# Substitutions in a minibinder against a MarR family regulator

The target is a MarR family regulator from Chromatiaceae.

Target sequence: MKAIIEIAHAGRVFDAALADLAAGGNADYVLSFESAHTLFSDITPVRLDLLNALARLGPCRVEALAQAIRRSESSVQSDSRRLVELGLIERGDDGRLQVPFETLEIHMTLASAA

Starting binder sequence: LLEGMSEEEKEIMLPVHKRVRPKWVPEFIEYLRRSGDPEDEKIANLLEKYIDQWDELKTALMRRARQ

Folding the sequences together gives this model.
Amino acid sequence: MKAIIEIAHAGRVFDAALADLAAGGNADYVLSFESAHTLFSDITPVRLDLLNALARLGPCRVEALAQAIRRSESSVQSDSRRLVELGLIERGDDGRLQVPFETLEIHMTLASAA
Amino acid sequence: LLEGMSEEEKEIMLPVHKRVRPKWVPEFIEYLRRSGDPEDEKIANLLEKYIDQWDELKTALMRRARQ
Repeated sequence: MKAIIEIAHAGRVFDAALADLAAGGNADYVLSFESAHTLFSDITPVRLDLLNALARLGPCRVEALAQAIRRSESSVQSDSRRLVELGLIERGDDGRLQVPFETLEIHMTLASAA
Repeated sequence: LLEGMSEEEKEIMLPVHKRVRPKWVPEFIEYLRRSGDPEDEKIANLLEKYIDQWDELKTALMRRARQ
């Protein structure tokens, strides 16, 4: 399963959700933002570096992750918490964080390309 | 939480959780109810039933889907 980050308005997202439901297949995880501004306000370079580091380390706690990437525990906890809220990482029952996706894609459709 | 959901309900809820952010769920419910389609109304009622448990439900559904 892969994660896709995109820019889309709510109406398009609702129609896509209904299409996925009707298809009955195993859909990818799609995280939609209203604009480039909201997307990059949440999906920062620091958070993307954290995501990649966690994917390479495998399941680990915030303390171990922070030590491995040489960041403070408080800053890593804050970024990790937001990434969990966005569905891009998961926190297990044992408190270990992990990346549930093999691939992360950021998709932008440009109007002139349509 | 999942023990209270039928398999049909889980099959509806998983695709919704994969696309629709929590902040949009109330708007999605209104969208569904405006269509006039009885099947959309059933989906809207299901979403409304679990709206206060959305994050807990997402975690459970995503874990189950990977098994």

All structures and binding effects described here are computed, not measured.

1. The binder substitutions Ile12Arg/Lys18Thr/Arg21Ser underperform the starting design in silico by a wide margin. Arg12 still rests on target Leu21, but Thr18 no longer reaches target Ala27 and Tyr29, and Ser21 lets go of target Leu31 and Ser32. Shorter side chains probably loosen the hold along this strand, though no single substitution can be blamed. The starting sequence remains the working design.

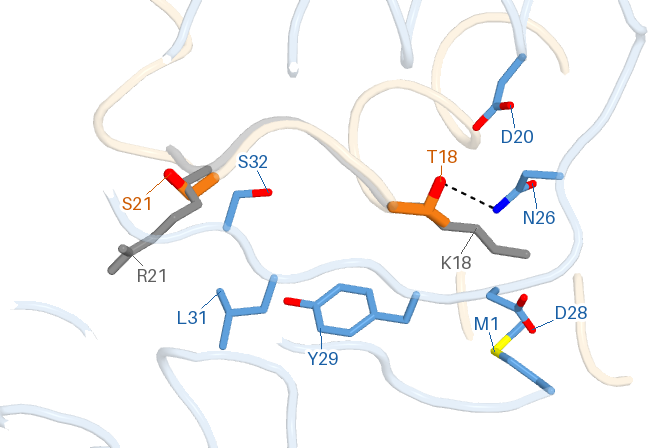
Lys18Thr and Arg21Ser near target Asn26, Tyr29, Leu31 and Ser32, with old side chains gray, new ones orange and target residues blue. In every panel, a dashed line is a polar contact in that particular model; the description keeps to bonds found in a majority of the models.

2. Arg19Asn, in the binder's first helix, greatly underperforms. Arginine lies across target Ala16, Ala17 and Val30 and forms a salt bridge with target Asp20. Asparagine keeps only the Ala17 contact and a hydrogen bond to Asp20, suggesting that both length and charge matter.

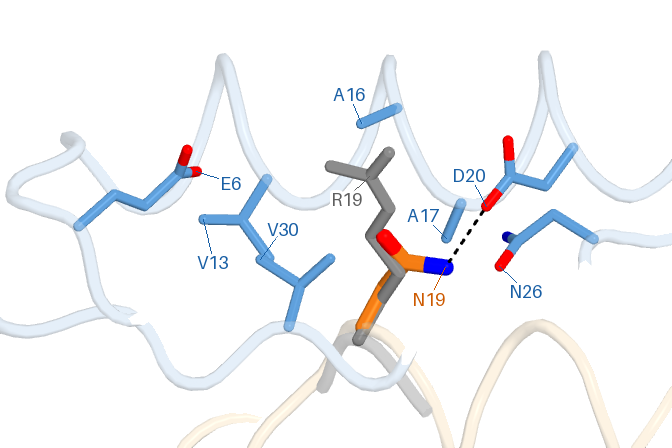
Arg19Asn beside target Ala16, Ala17, Asp20 and Val30.

3. With Arg19Phe, the binder underperforms the working design. The ring covers arginine's nonpolar partners and adds target Ala27, but cannot pair with the charge on target Asp20. Packing alone appears not to replace the salt bridge.

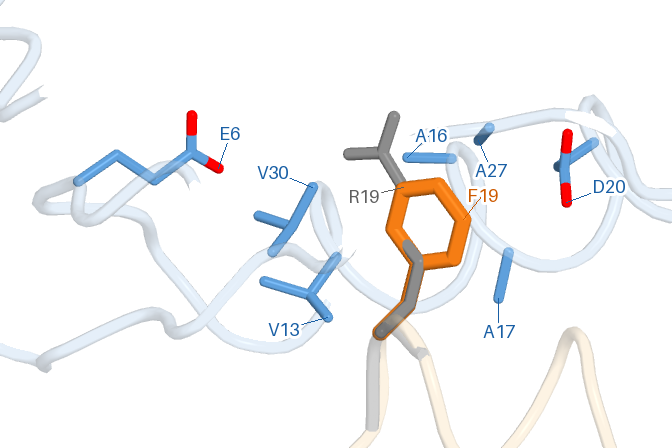
Arg19Phe among target Ala16, Ala17, Asp20, Ala27 and Val30.

4. Glu27Met, in the second helix, performs about the same and is not kept. Either side chain leans on target Phe14, so that contact seems indifferent to the charge here.

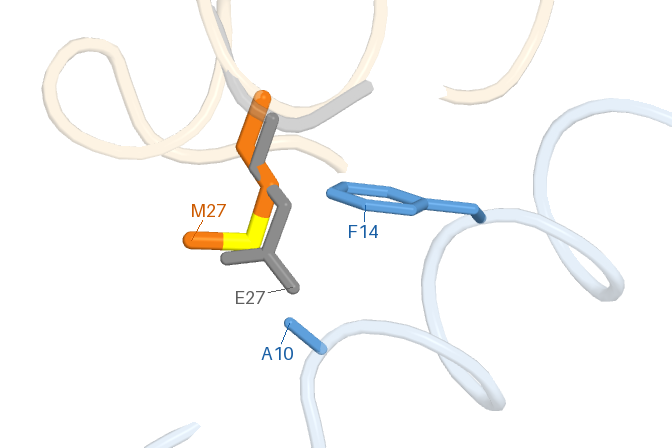
Glu27Met with target Ala10 and Phe14.

5. Lys18Arg/Trp24Gln/Lys58Arg outperforms in silico and becomes the working design. Arg18 hydrogen-bonds to the backbone of target Asn26 and retains the main-chain bond to target Val30. In the fourth helix, Arg58 stays against target Tyr29 but moves its hydrogen bond to the backbone of target Val84. Gln24 touches only target Phe14, giving up tryptophan's broad footprint. Arginine is well suited to reaching backbone carbonyls, which may explain the gain, but the three effects cannot be separated.

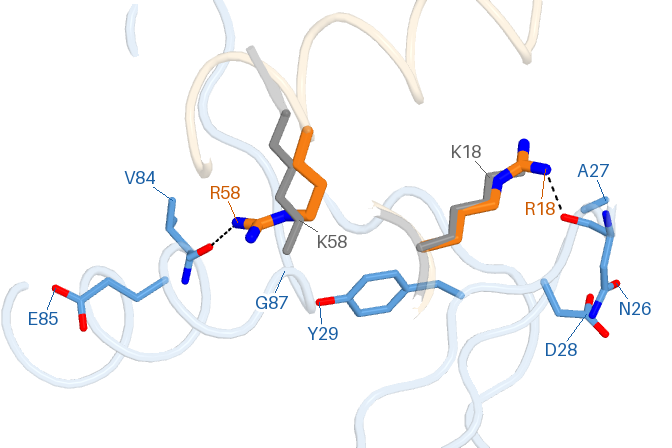
Lys18Arg and Lys58Arg near target Asn26, Ala27, Tyr29 and Val84.

6. Pro15Asp/Val20Ala/Leu32Phe underperforms severely, and the model cannot place this binder reliably. The original residues sit against target Asp20 and Leu21, Phe14, and Leu18, respectively. An acid near target Asp20 could be repelled, and the two size changes could upset packing, but both ideas are conjecture.

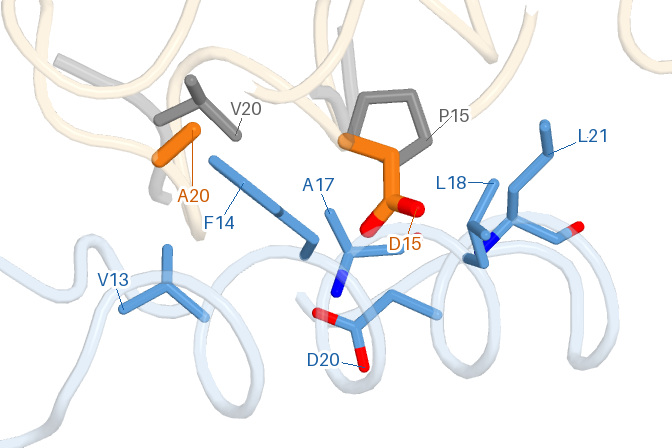
Pro15Asp and Val20Ala laid onto the earlier pose, near target Phe14, Asp20 and Leu21.

7. Arg18Met/Arg21Gln/Gln24Trp comes out about level, so the working design stands. Met18 shifts to target Met1, Asp28 and Tyr29 while keeping the main-chain bond to target Val30. Gln21 stays on target Leu31 and hydrogen-bonds to target Tyr29, and Trp24 recovers much of its old footprint. These positions accept alternatives, although gains and losses may be cancelling.

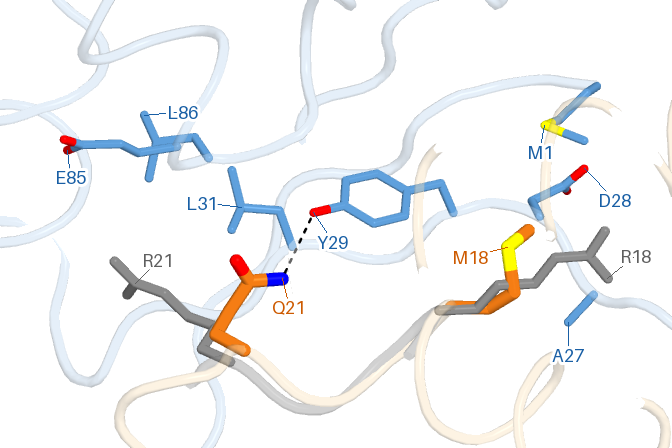
Arg18Met and Arg21Gln with target Met1, Asp28, Tyr29 and Leu31.

8. On its own, Val20Ala underperforms heavily in silico. This valine, in the loop after the first helix, presses on target Phe14, whereas alanine only grazes target Val13. The cost of removing two methyl groups suggests that nonpolar bulk is needed here.

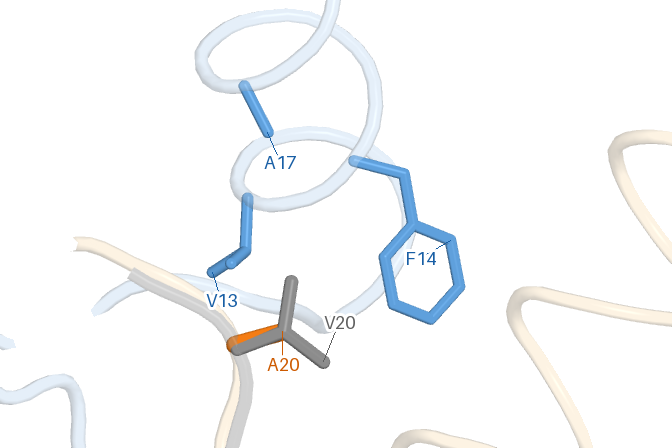
Val20Ala beside target Val13, Phe14 and Ala17.

9. Arg19Phe, now made in the round 5 design, underperforms by a large margin. Phenylalanine packs against the same residues as arginine but forfeits the salt bridge to target Asp20. Binder Arg18 picks up a bridge to that aspartate, which apparently does not compensate.

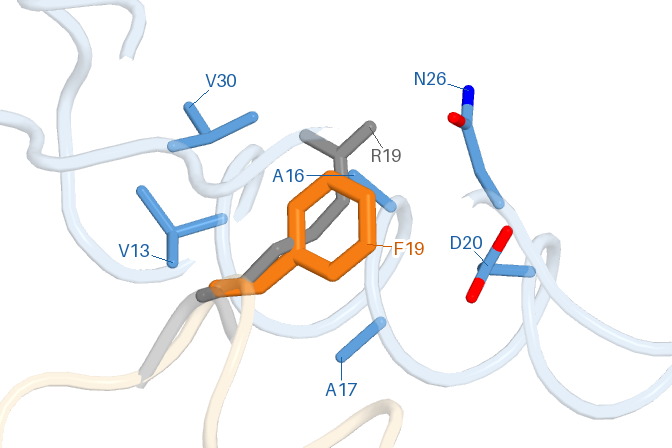
Arg19Phe near target Ala16, Ala17, Asp20 and Val30.

10. The combination Arg18Ile/Arg19Asn/Gln24Ile greatly underperforms, with no dependable bound structure to inspect. It removes the arginines that engage target Asn26 and Asp20. Arg19Asn is costly alone in round 2, so it is a likely contributor, while the isoleucines' share is unknown.

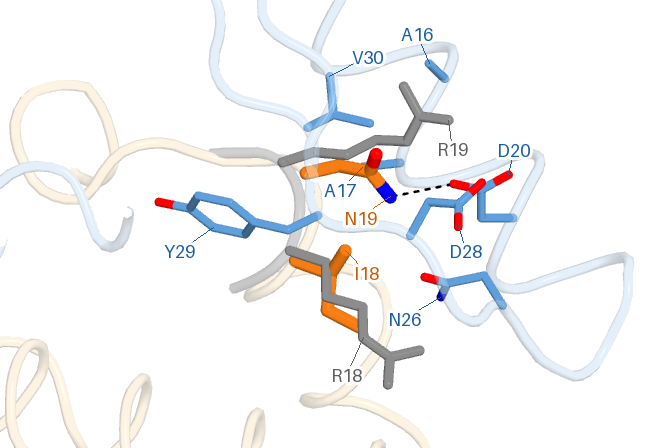
Arg19Asn and Arg18Ile with target Asp20, Asn26, Tyr29 and Val30.

11. Gln24Arg, in the second helix, underperforms sharply. Arginine keeps the contact with target Phe14, adds target Ala10 and forms a salt bridge with target Glu34. Elsewhere, binder Pro15 leaves target Asp20 and binder Thr59 leaves target Glu90. These contacts do not readily explain so large a drop, and they show that an extra salt bridge is no guarantee of better predicted binding.

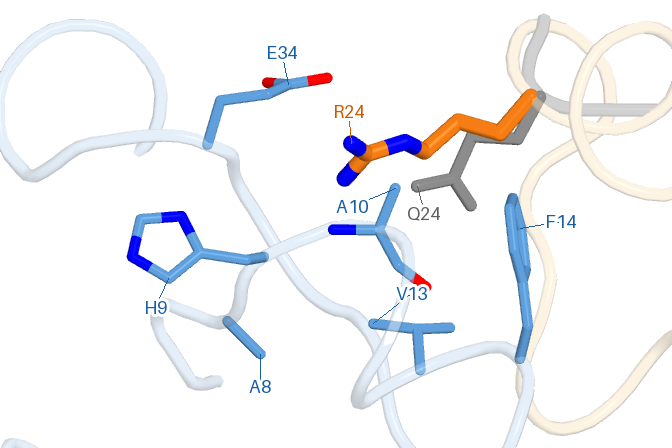
Gln24Arg among target Ala10, Phe14 and Glu34.

12. Arg19Glu/Gln24Pro/Phe28Leu underperforms drastically in silico, and its position on the target is uncertain. Each substitution carries a plausible cost. Glutamate would face the like charge of target Asp20, proline can distort a helix, and leucine offers less surface than phenylalanine to target Phe14 and Leu18.

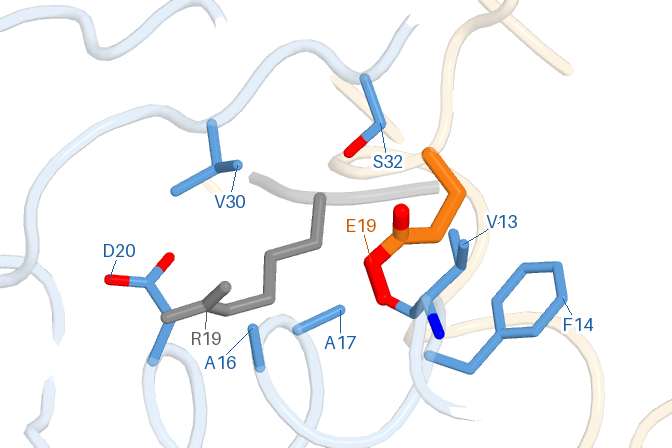
Arg19Glu near target Ala16, Ala17, Asp20 and Val30.

13. Asp55Ile, in the fourth helix, outperforms the working design in silico and is carried forward. Aspartate hardly meets target Glu85, while isoleucine packs against it. Nearby, binder Arg58 gains hydrogen bonds to target Tyr29 and the backbone of target Glu85. Replacing an acid next to another acid probably eases repulsion and gives the glutamate's methylene groups a nonpolar neighbor.

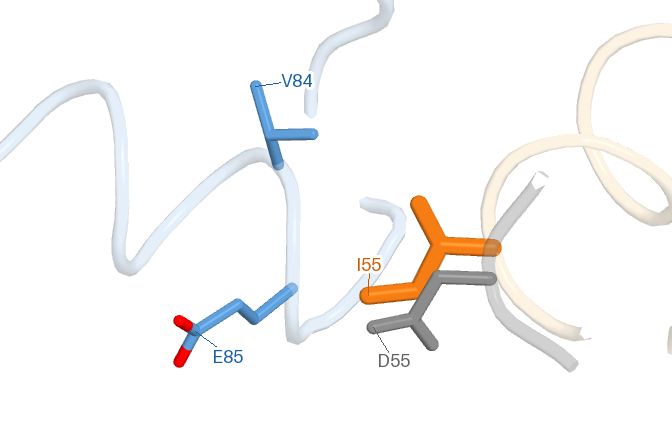
Asp55Ile beside target Val84 and Glu85.

14. Against the new working design, Pro15Tyr/Arg19Ile/Arg21Ser underperforms by a wide margin. Tyr15 reaches target Gly24 and Gly25, but Ile19 cannot form the salt bridge to target Asp20, and Ser21 loses target Leu31 and Ser32. Binder Arg18 also comes away from target Asn26 and Ala27. The losses seem to outweigh the new packing.

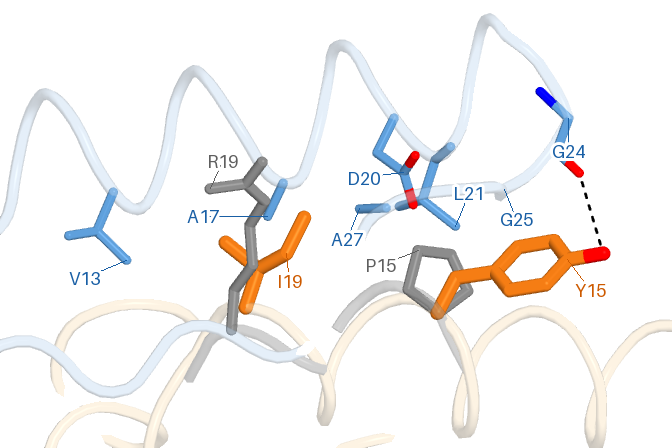
Arg19Ile and Pro15Tyr with target Asp20, Leu21, Gly24 and Gly25.

15. Arg19Ile/Arg58Ser/Arg63Asn strongly underperforms. Ile19 again lacks the charge for target Asp20, Ser58 falls short of target Tyr29, Val84 and Glu85, and Asn63 only brushes target Glu90, where arginine makes a salt bridge. Since the first and fourth helices lose contacts together, the cost cannot be apportioned.

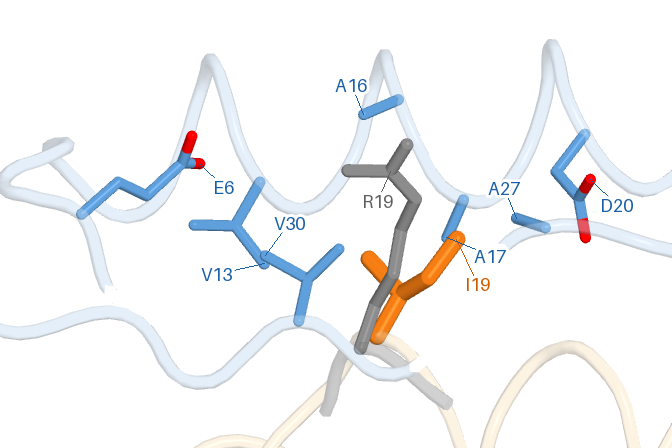
Arg19Ile near target Ala16, Ala17 and Asp20.

16. Glu11Arg, in the first helix, makes no appreciable difference and is not adopted. Both residues merely skim target Leu21, which probably explains why reversing the charge has so little effect.

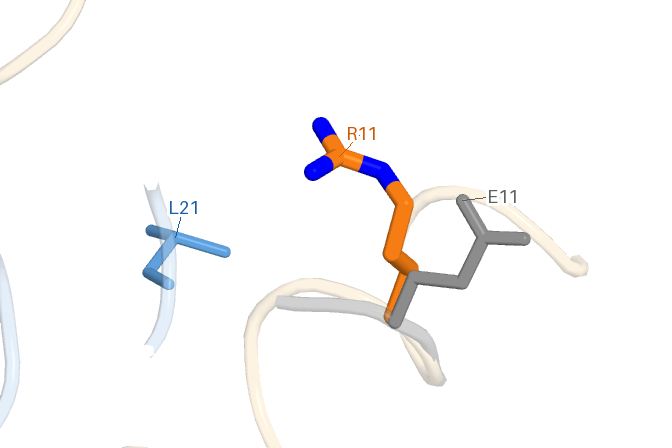
Glu11Arg with target Leu21.

17. With His17Lys/Tyr31Trp/Leu32Met, the binder underperforms severely, and no trustworthy complex is predicted. In the working design, His17 scarcely touches target Tyr29, Tyr31 lies on target Phe14 and hydrogen-bonds to target Asp15, and Leu32 meets target Leu18. Losing the tyrosine hydroxyl and reshaping this patch may be responsible, but none of these substitutions is tested alone.

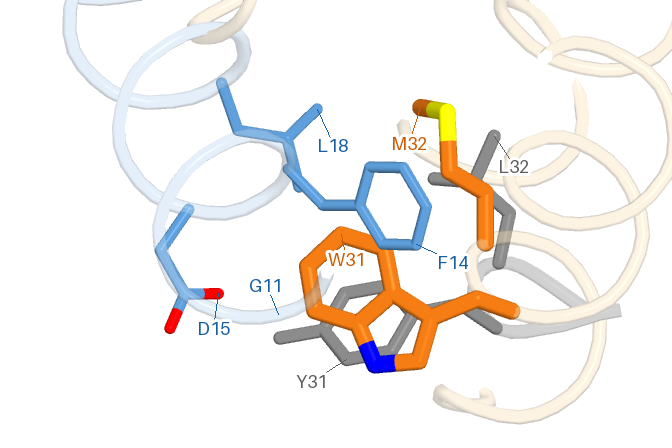
Tyr31Trp and Leu32Met laid onto the earlier pose, beside target Phe14, Asp15 and Leu18.

18. Trp54Tyr, in the fourth helix, roughly matches the working design and is not retained. Neither ring makes lasting contact with the target. A new contact between binder Ile43 and target Leu21 brings no evident benefit.

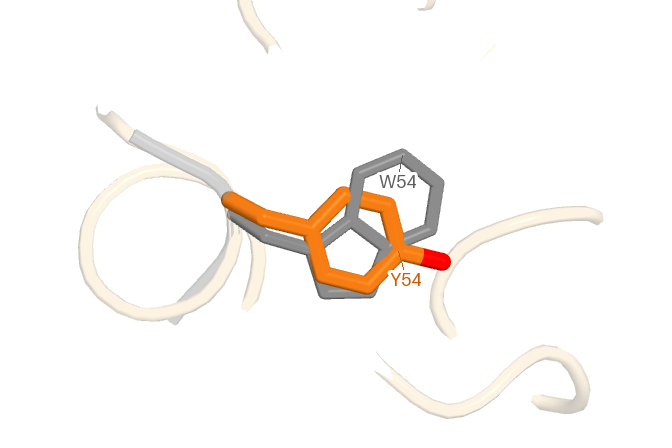
Trp54Tyr, with no target residue close enough to be drawn.

The best design overall comes from round 13 and carries Lys18Arg/Trp24Gln/Asp55Ile/Lys58Arg. It far outperforms the starting design in silico, and its interface is predicted with confidence.

Final binder sequence: LLEGMSEEEKEIMLPVHRRVRPKQVPEFIEYLRRSGDPEDEKIANLLEKYIDQWIELRTALMRRARQ

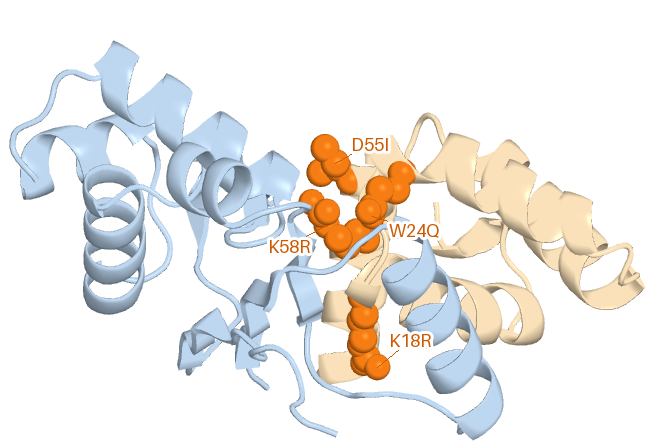
The whole final complex, with the target pale blue, the binder pale orange and side chains that differ from the start as orange spheres.

The predictions favor a binder that covers the helical face around target Phe14, Leu18 and Leu21 and pairs a charge with target Asp20. The clearest preferences are arginine at binder position 19, supplying both a long nonpolar stem and a positive tip, and valine over alanine at position 20. Binder Pro15, Phe28, Tyr31 and Leu32 complete this patch and look worth keeping, though they are only ever changed in combination.

Along target Asn26 to Ser32, the modelled interface favors long side chains at binder positions 18 and 21, with a main-chain hydrogen bond from position 18 to target Val30. Around target Val84, Glu85 and Glu90, it favors isoleucine over aspartate at binder position 55. Binder Arg58 supplies hydrogen bonds there, and Arg63 and Arg66 supply salt bridges, although their individual value is untested.

The predictions argue against removing the positive charge at binder position 19, shrinking position 20 or placing arginine at 24, and more tentatively against short polar residues at 18, 21, 58 and 63. Binder positions 11, 27 and 54 each tolerate the one substitution tried, so they appear to offer the most freedom.